Substitutions in a nanobody against the flagellar protein FliT

Target, FliT from Dechloromonas (possibly one domain of the protein): MAEKSLLAFFEKLQEISQTMLATREDGNWDQLELLIAARSEMIRNHQDGNYPAPSPVDRQKIRVICENIQRSDKGILEDATEWRDQIRQFILK

Starting nanobody: QVQLVESGGGLVQAGGSLRLSCAASGFSPGSVIMAWYRQAPGKEREWVAAITNVGGPTKYADSVKGRFTISRDNAKNTVYLQMNSLKPEDTAVYYCYVKNIVKYWGQGTQVTVSA

The two are predicted to dock like this:
């Protein structure tokens, strides 16, 4: 209901991304996979949404959110790939 | 602060059904993962099912796929676990679990499935 604003949509994305980072730190890969899938579906479902144009202030807040998500994603993806490879090598040897 | 209250447990015969509820209160920011775990006597706590508060897929442990369904009511901030075709192996204390940055656990509700 209140999530028709573009800023509100990105604030929810940030919350998911923060939870992804915390879940990676816990080493809970099943939950991390669930969160990644949920975020991807959320983005897909809102790509065609009609949002009012954000104010200049809201656009700046959205830019900061995107930068934060990009930074956290890079760490999550790199750590998840490296961790999975290390475990695979350990099990195979 | 945050309170998770499970309900709906009880004694049921094999093949029967139960519906568990978990009402979350004392917290206004949305939780991202809502899940059920269970613990049988002498065993480690195991994950059963999970759902997010923002959409996306549900996930189930292989042992319950096709029999259990997780759902949520965002207006009531409540998550449900519909348990069908119950087996004695499903006997356990079932715990509500909610996570964003912090993990929250309920006190648990007993489910007993008799042969």
């Amino acid at each position: 209901m209140a999530e028709k604003s573009l800023l509100a949509f990105f604030e929810k994305l940030q919350e998911i991304s923060q939870t992804m980072l915390a879940t990676r730190e816990d080493g809970n890969w099943d939950q991390l996979e669930l969160l990644i899938a949920a975020r991807s579906e959320m983005i897909r479902n809102h790509q065609d949404g009609n949002y009012p144009a954000p104010s200049p202030v809201d656009r700046q807040k959205i830019r900061v959110i995107c930068e934060n998500i990009q930074r956290s994603d890079k760490g999550i993806l790199e750590d998840a790939t490296e961790w999975r490879d290390q475990i695979r090598q350990f099990i195979l040897k | 602060q945050v309170q998770l209250v499970e309900s709906g447990g009880g004694l049921v015969q094999a093949g029967g059904s139960l519906r568990l509820s978990c009402a979350a209160s004392g917290f206004s920011p949305g939780s991202v993962i809502m899940a059920w775990y269970r613990q049988a006597p002498g065993k480690e706590r195991e994950w059963v099912a999970a759902i997010t508060n923002v959409g996306g897929p549900t996930k189930y442990a292989d042992s319950v796929k096709g029999r259990f369904t997780i759902s949520r009511d965002n207006a009531k901030n409540t998550v449900y676990l519909q348990m069908n075709s119950l087996k004695p192996e499903d006997t356990a204390v079932y715990y509500c679990y909610v996570k964003n940055i912090v993990k929250y656990w309920g006190q648990g509700t007993q489910v007993t499935v008799s042969a």

The site is a largely helical surface of FliT, with hydrophobic side chains such as Ile16, Leu34, Leu35 and Met42 among acidic ones such as Glu15, Asp26, Glu33 and Glu41. The starting nanobody meets it with all three CDR loops and framework Tyr37. Numbering runs sequentially along each chain, following no antibody scheme, and every substituted residue belongs to the binder. Nothing here is measured: all structures and effects on binding come from a model. The starting design is the first lead.

Variant 1. With valine in place of Ser31, alanine in place of Pro57 and threonine in place of Tyr97, the binder is predicted to bind less strongly. In the lead, Pro57 rests on the target's Ala37 and Tyr97 hydrogen-bonds to its Gln31, while Ser31 has no lasting contact. Shorter side chains may not reach those partners, but the variant has no reliable pose to confirm this.

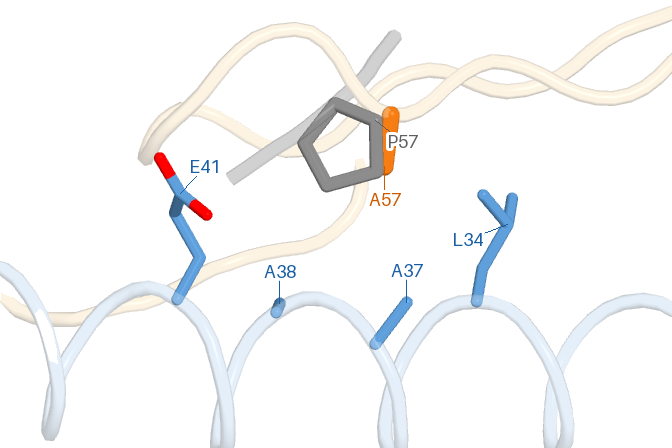
Alanine in place of Pro57 near the target's Ala37 and Ala38, with the old side chain gray, the new one orange and target residues blue. Only one of the repeated predictions is pictured each time, with dashes for its possible hydrogen bonds; the text follows the consensus of the predictions, so the two can differ.

Variant 2. Valine in place of Ile33, isoleucine in place of Pro57 and alanine in place of Lys59 give a far looser predicted binder than the current lead. Ile33 lies against the target's Gln31 and Leu35, and Lys59 pairs with its Glu33. Alanine cannot form that salt bridge, a plausible cost, though the new complex is unresolved.

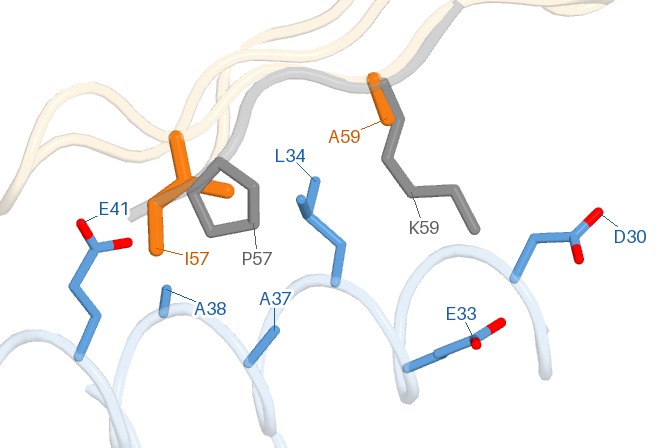
Isoleucine in place of Pro57 and alanine in place of Lys59, overlaid on the earlier pose near the target's Glu33, Leu34 and Ala37.

Variant 3. Predicted affinity goes down with tyrosine in place of Gly30, phenylalanine in place of Ile51 and histidine in place of Lys59. The first two positions only graze the target. Histidine, shorter than lysine and mostly neutral, is probably a poor partner for the target's Glu33. No dependable pose emerges.

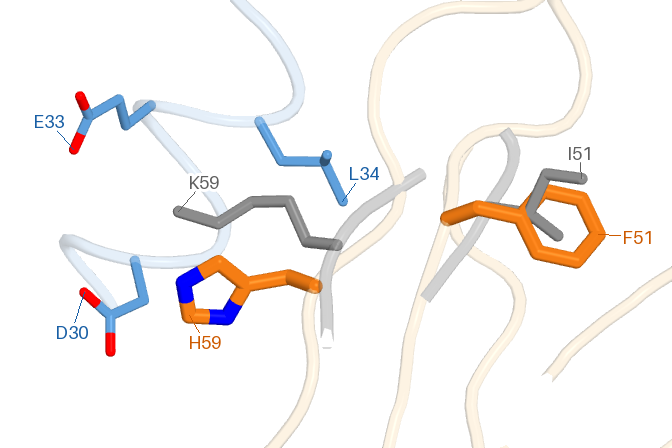
Histidine in place of Lys59 and phenylalanine in place of Ile51, near the target's Asp30, Glu33 and Leu34.

Variant 4. If we introduce aspartate in place of Gly30, leucine in place of Val32 and leucine in place of Lys99, we see looser predicted binding. Val32 sits against the target's Glu15, Ile16, Thr19 and Leu35, and Lys99 reaches its Thr23 and Asp26. The new pose is uncertain, but a purely hydrophobic residue at 99 may suit those polar neighbours badly.

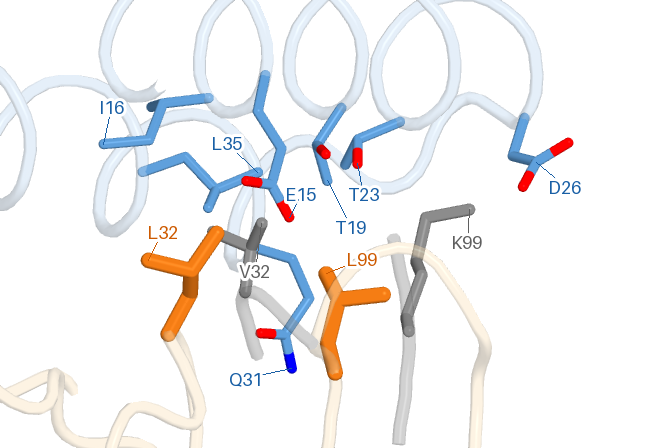
Leucine in place of both Val32 and Lys99, near the target's Ile16, Thr19, Thr23 and Asp26.

Variant 5. Judged against the current lead, aspartate in place of Val54 with lysine in place of Gly55 diminishes predicted binding. Val54 leans on the target's Met42, whereas Gly55 has no stable partner. Pressing a carboxylate against methionine is likely unfavorable, although the variant cannot be placed with confidence.

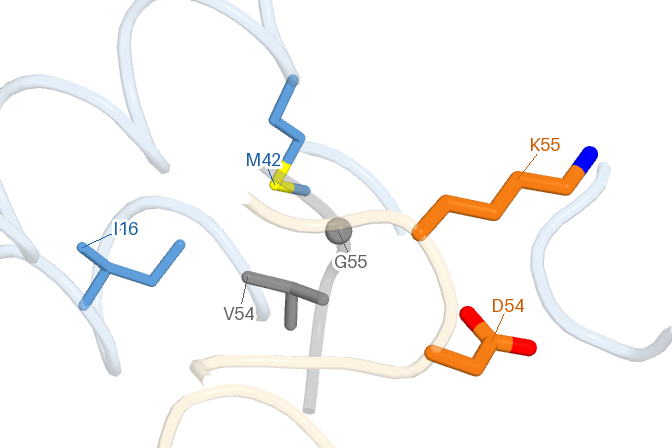
Aspartate in place of Val54 and lysine in place of Gly55, overlaid on the earlier pose near the target's Ile16 and Met42.

Variant 6. Given tyrosine in place of Val32 and glycine in place of Thr52, the binder is expected to bind far less strongly. The ring may be too large for the space Val32 fills, and glycine removes the side chain that meets the target's Leu34 and Ala38. Without a settled pose, both remain inferences.

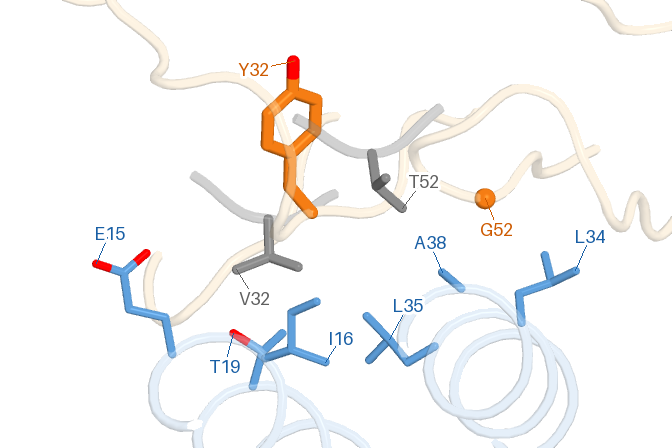
Tyrosine in place of Val32 and glycine in place of Thr52, near the target's Ile16, Leu34, Leu35 and Ala38.

Variant 7. Alanine in place of Val32, leucine in place of Ala50 and arginine in place of Tyr97 make a much looser predicted binder. Alanine may underfill the patch around the target's Ile16, leucine adds bulk near its Leu34, and arginine replaces the ring at its Gln31. The resulting arrangement is unclear.

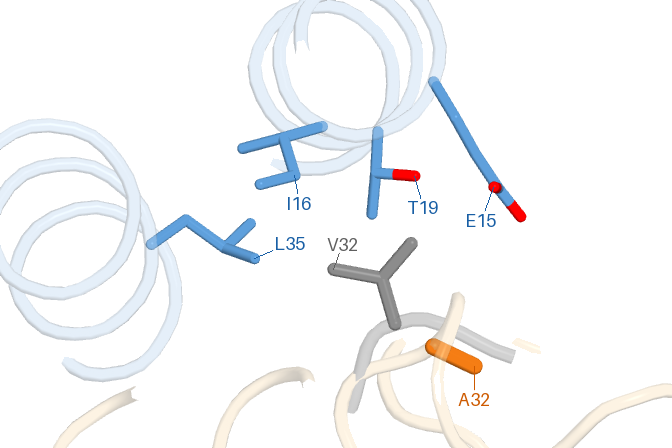
Alanine in place of Val32, overlaid on the earlier pose near the target's Glu15, Ile16, Thr19 and Leu35.

Variant 8. Predicted affinity falls sharply with aspartate in place of both Gly30 and Ser31 and phenylalanine in place of Ile51. The original residues have little or no contact and the new pose is unreliable, so contacts do not explain the loss. Repulsion from the target's Glu15 is one possibility.

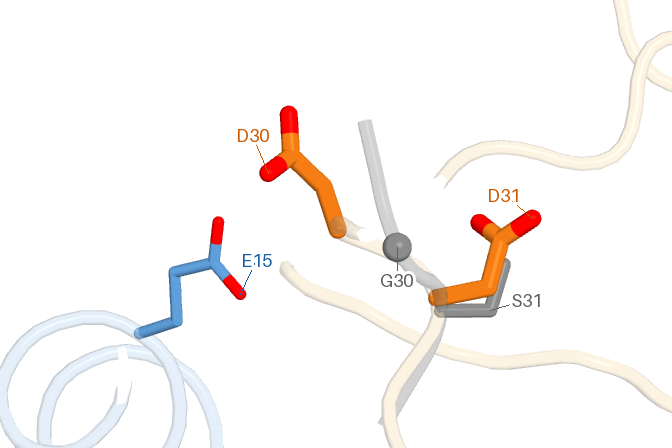
Aspartate in place of both Gly30 and Ser31, near the target's Glu15.

Variant 9. Introducing lysine in place of Gly55, arginine in place of Tyr97 and lysine in place of Asn100 brings far looser modelled binding, with no credible pose. Tyr97's bond to the target's Gln31 is given up, while Asn100 only brushes its Glu15 and Thr19. Added positive charge is apparently not enough, even on this acidic surface.

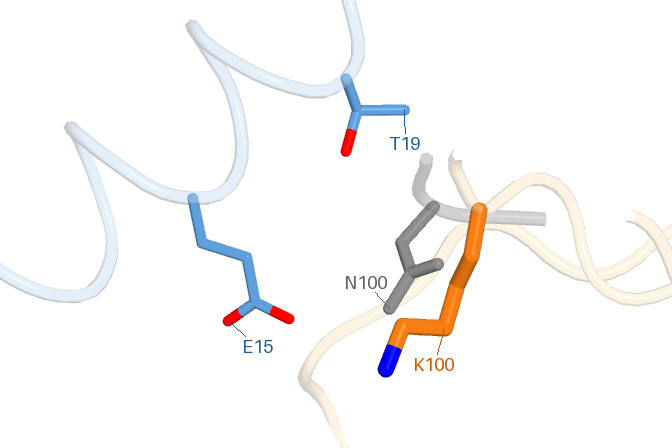
Lysine in place of Asn100, overlaid on the earlier pose near the target's Glu15 and Thr19.

Variant 10. Against the current lead, leucine in place of Gly30, valine in place of Ala50 and phenylalanine in place of Tyr97 weaken predicted binding. Phenylalanine lacks the hydroxyl to bond with the target's Gln31, and the other substitutions enlarge small residues near its Glu15 and Leu34. The pose is too uncertain to separate these effects.

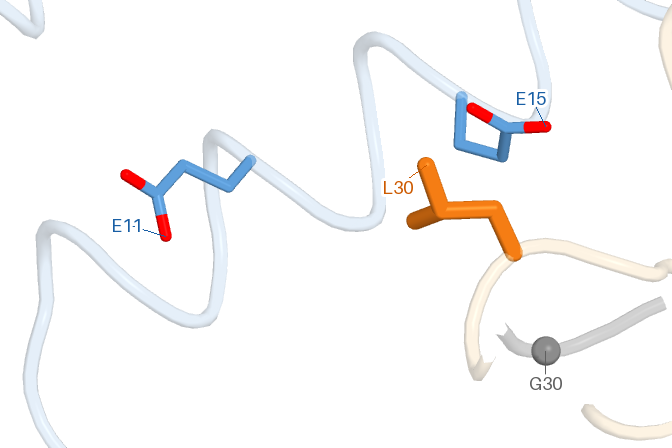
Leucine in place of Gly30, near the target's Glu11 and Glu15.

Variant 11. Edited with asparagine in place of Gly30, asparagine in place of Tyr97 and tyrosine in place of Lys103, the binder is predicted to bind less strongly. Lys103 forms a salt bridge with the target's Asp26 that tyrosine cannot reproduce. This may matter, as may losing the ring at 97, but no firm pose is available.

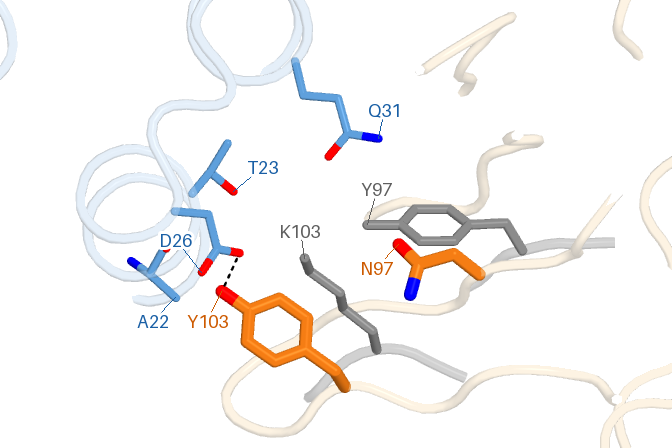
Tyrosine in place of Lys103 and asparagine in place of Tyr97, near the target's Asp26 and Gln31.

Variant 12. Isoleucine in place of Val32 with leucine in place of Pro57 gives a tighter predicted binder. Ile32 keeps valine's partners on the target, Glu15, Ile16, Thr19 and Leu35, and Leu57 covers its Ala38 as well as Ala37. The binder's Lys99 also gains the target's Ala22. Modestly larger aliphatic side chains probably fill the surface better, though neither is tested alone. This becomes the current lead.

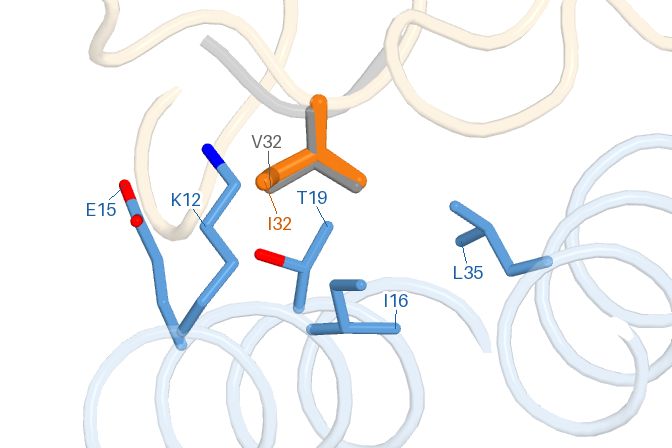
Isoleucine in place of Val32, near the target's Glu15, Ile16, Thr19 and Leu35.

Variant 13. Predicted affinity drops steeply with tyrosine in place of Asn53, tryptophan in place of Thr58 and alanine in place of Asn100. The original residues only skim the target, at Lys12, Leu34, and Glu15 with Thr19, respectively. Those contacts do not account for the result, and the variant has no trustworthy pose.

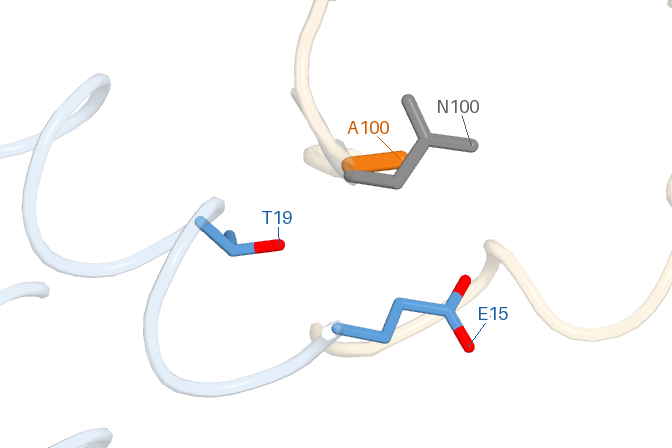
Alanine in place of Asn100, near the target's Glu15 and Thr19.

Variant 14. If we introduce asparagine in place of Lys99, glycine in place of Ile101 and arginine in place of Lys103, we see far tighter predicted binding. Asn99 gives up lysine's salt bridge with the target's Asp26 but hydrogen-bonds to its Thr23. Gly101 trades packing on the target's Gln18 for a backbone hydrogen bond to its Thr19. Arg103 keeps the target's Asp26, adds a salt bridge with Glu25, and both rests on Ala22 and bonds to its backbone. The binder's Leu57 also reaches the target's Leu34. The smaller residues may let CDR3 lie closer while arginine's broad charged tip spans the acids. The whole set is carried forward as the current lead.

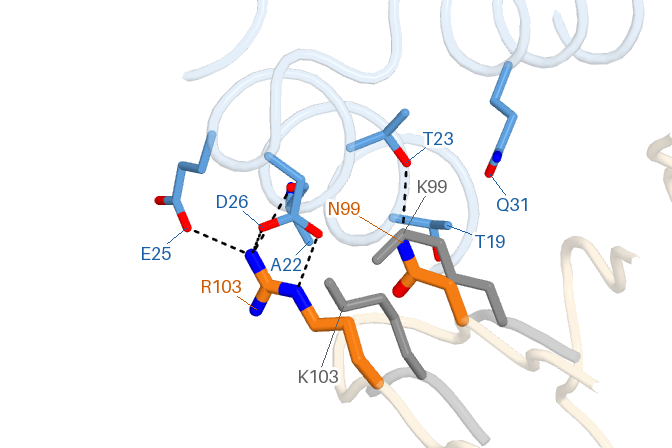
Asparagine in place of Lys99 and arginine in place of Lys103, near the target's Ala22, Thr23, Glu25 and Asp26.

Variant 15. Relative to the current lead, phenylalanine in place of Thr58 with leucine in place of Tyr97 greatly diminishes predicted binding. Position 58 grazes the target's Leu34 either way. Tyr97 by now only brushes the target's Asp26, Asn28 and Gln31, and leucine only Gln31. However, the binder's Arg103 loses its salt bridge with the target's Glu25 and its packing on Ala22, settling against Asp26. The tyrosine may help position the arginine.

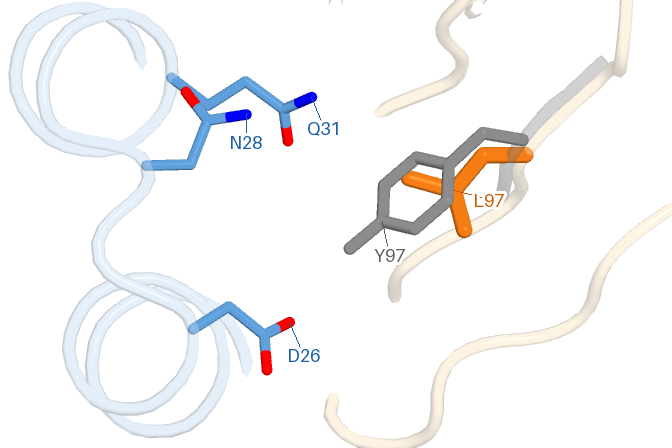
Leucine in place of Tyr97, near the target's Asp26, Asn28 and Gln31.

Variant 16. With valine in place of Ile32 and arginine in place of Gly55, the binder is expected to bind far less strongly. Valine trims the side chain against the target's Glu15, Ile16 and Thr19, but it held a pose in the starting design. Suspicion therefore also falls on arginine, despite the target's nearby Glu41. No convincing pose settles the question.

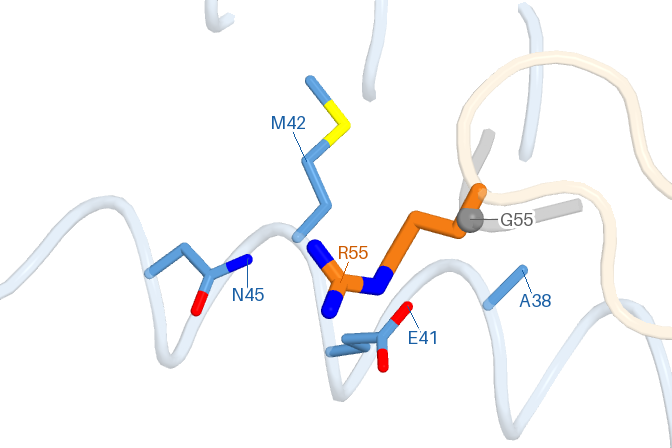
Arginine in place of Gly55, overlaid on the earlier pose near the target's Glu41, Met42 and Asn45.

Variant 17. Leucine in place of Ile32, serine in place of Thr52 and glutamate in place of Gly55 yield a much looser predicted binder. Leu32 keeps the target's Glu15 but loses Ile16 and Thr19, and Ser52 keeps its Leu34 but loses Ala38. The binder's Leu57 also leaves the target's Leu34. Glu55 gains packing on the target's Glu41 and Met42 and a hydrogen bond to Asn45, while the binder's Ile33 and Tyr97 pick up the target's Leu34 and Gln31, respectively. The lost central packing seems to outweigh these gains.

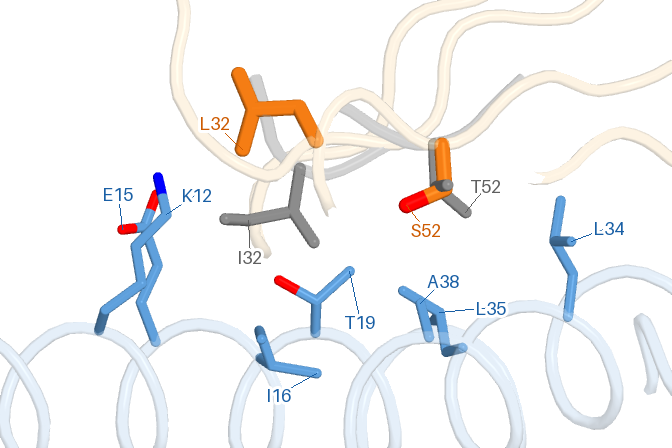
Leucine in place of Ile32 and serine in place of Thr52, near the target's Ile16, Thr19, Leu34 and Ala38.

Variant 18. Predicted affinity goes up with arginine in place of Pro29, glutamate in place of Met34 and glutamate in place of Gly55. Where proline had no lasting contact, Arg29 lies along the target's Glu15 and hydrogen-bonds to its Gln18. Glu55 again meets the target's Glu41, Met42 and Asn45, despite sharing Glu41's charge. Binder position 34 has no persistent contact before or after, so its role is unexplained. The wider interface plausibly supplies the gain, and all three substitutions are kept.

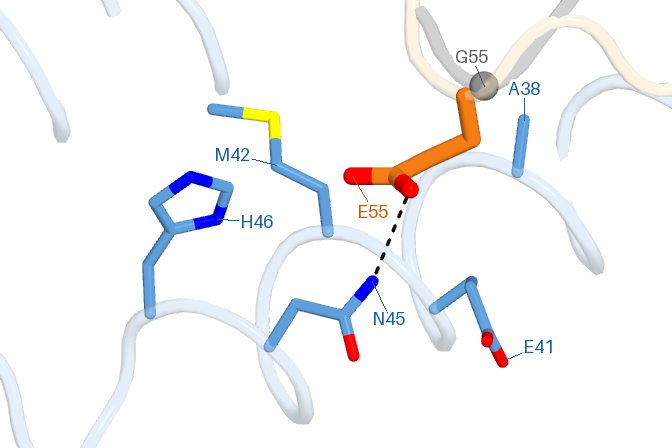
Glutamate in place of Gly55, near the target's Glu41, Met42 and Asn45.

The best design overall is variant 18, which includes the substitutions of variants 12 and 14. Its modelled interface is confident, and it is predicted to bind far more strongly than the start.

Final nanobody: QVQLVESGGGLVQAGGSLRLSCAASGFSRGSIIEAWYRQAPGKEREWVAAITNVEGLTKYADSVKGRFTISRDNAKNTVYLQMNSLKPEDTAVYYCYVNNGVRYWGQGTQVTVSA

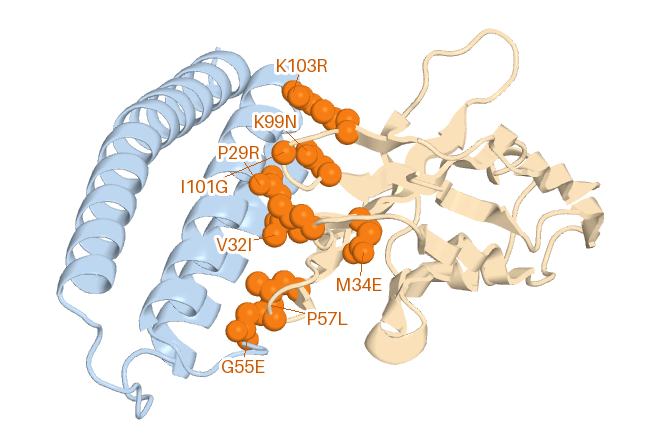
The final complex, with the target pale blue, the binder pale orange and side chains that differ from the start as orange spheres.

For this target, the predictions favor a closely fitted, largely aliphatic centre. The binder's Ile32 covers the target's Ile16 and Thr19, Ile33 its Leu35, Val54 its Met42, and Thr52 and Leu57 its Leu34 and Ala38. Around that centre they favor well-placed polar groups: Lys59 at the target's Asp30 and Glu33, Arg103 at its Glu25 and Asp26, and compact Asn99 and Gly101 at its Thr23 and Thr19. Arg29 and Glu55 extend the edges, framework Tyr37 and Trp47 meet the target's Gln31, and Tyr97 appears worth keeping despite its light contact.

The predictions disfavor variants that put leucine, alanine or tyrosine at binder position 32, shrink Thr52, put a charge at 54 or a basic residue at 55, remove the positive charge at 59 or 103, or replace Gly30 or Tyr97. Since every variant combines substitutions, these preferences are inferred from groups and are not established for any single position.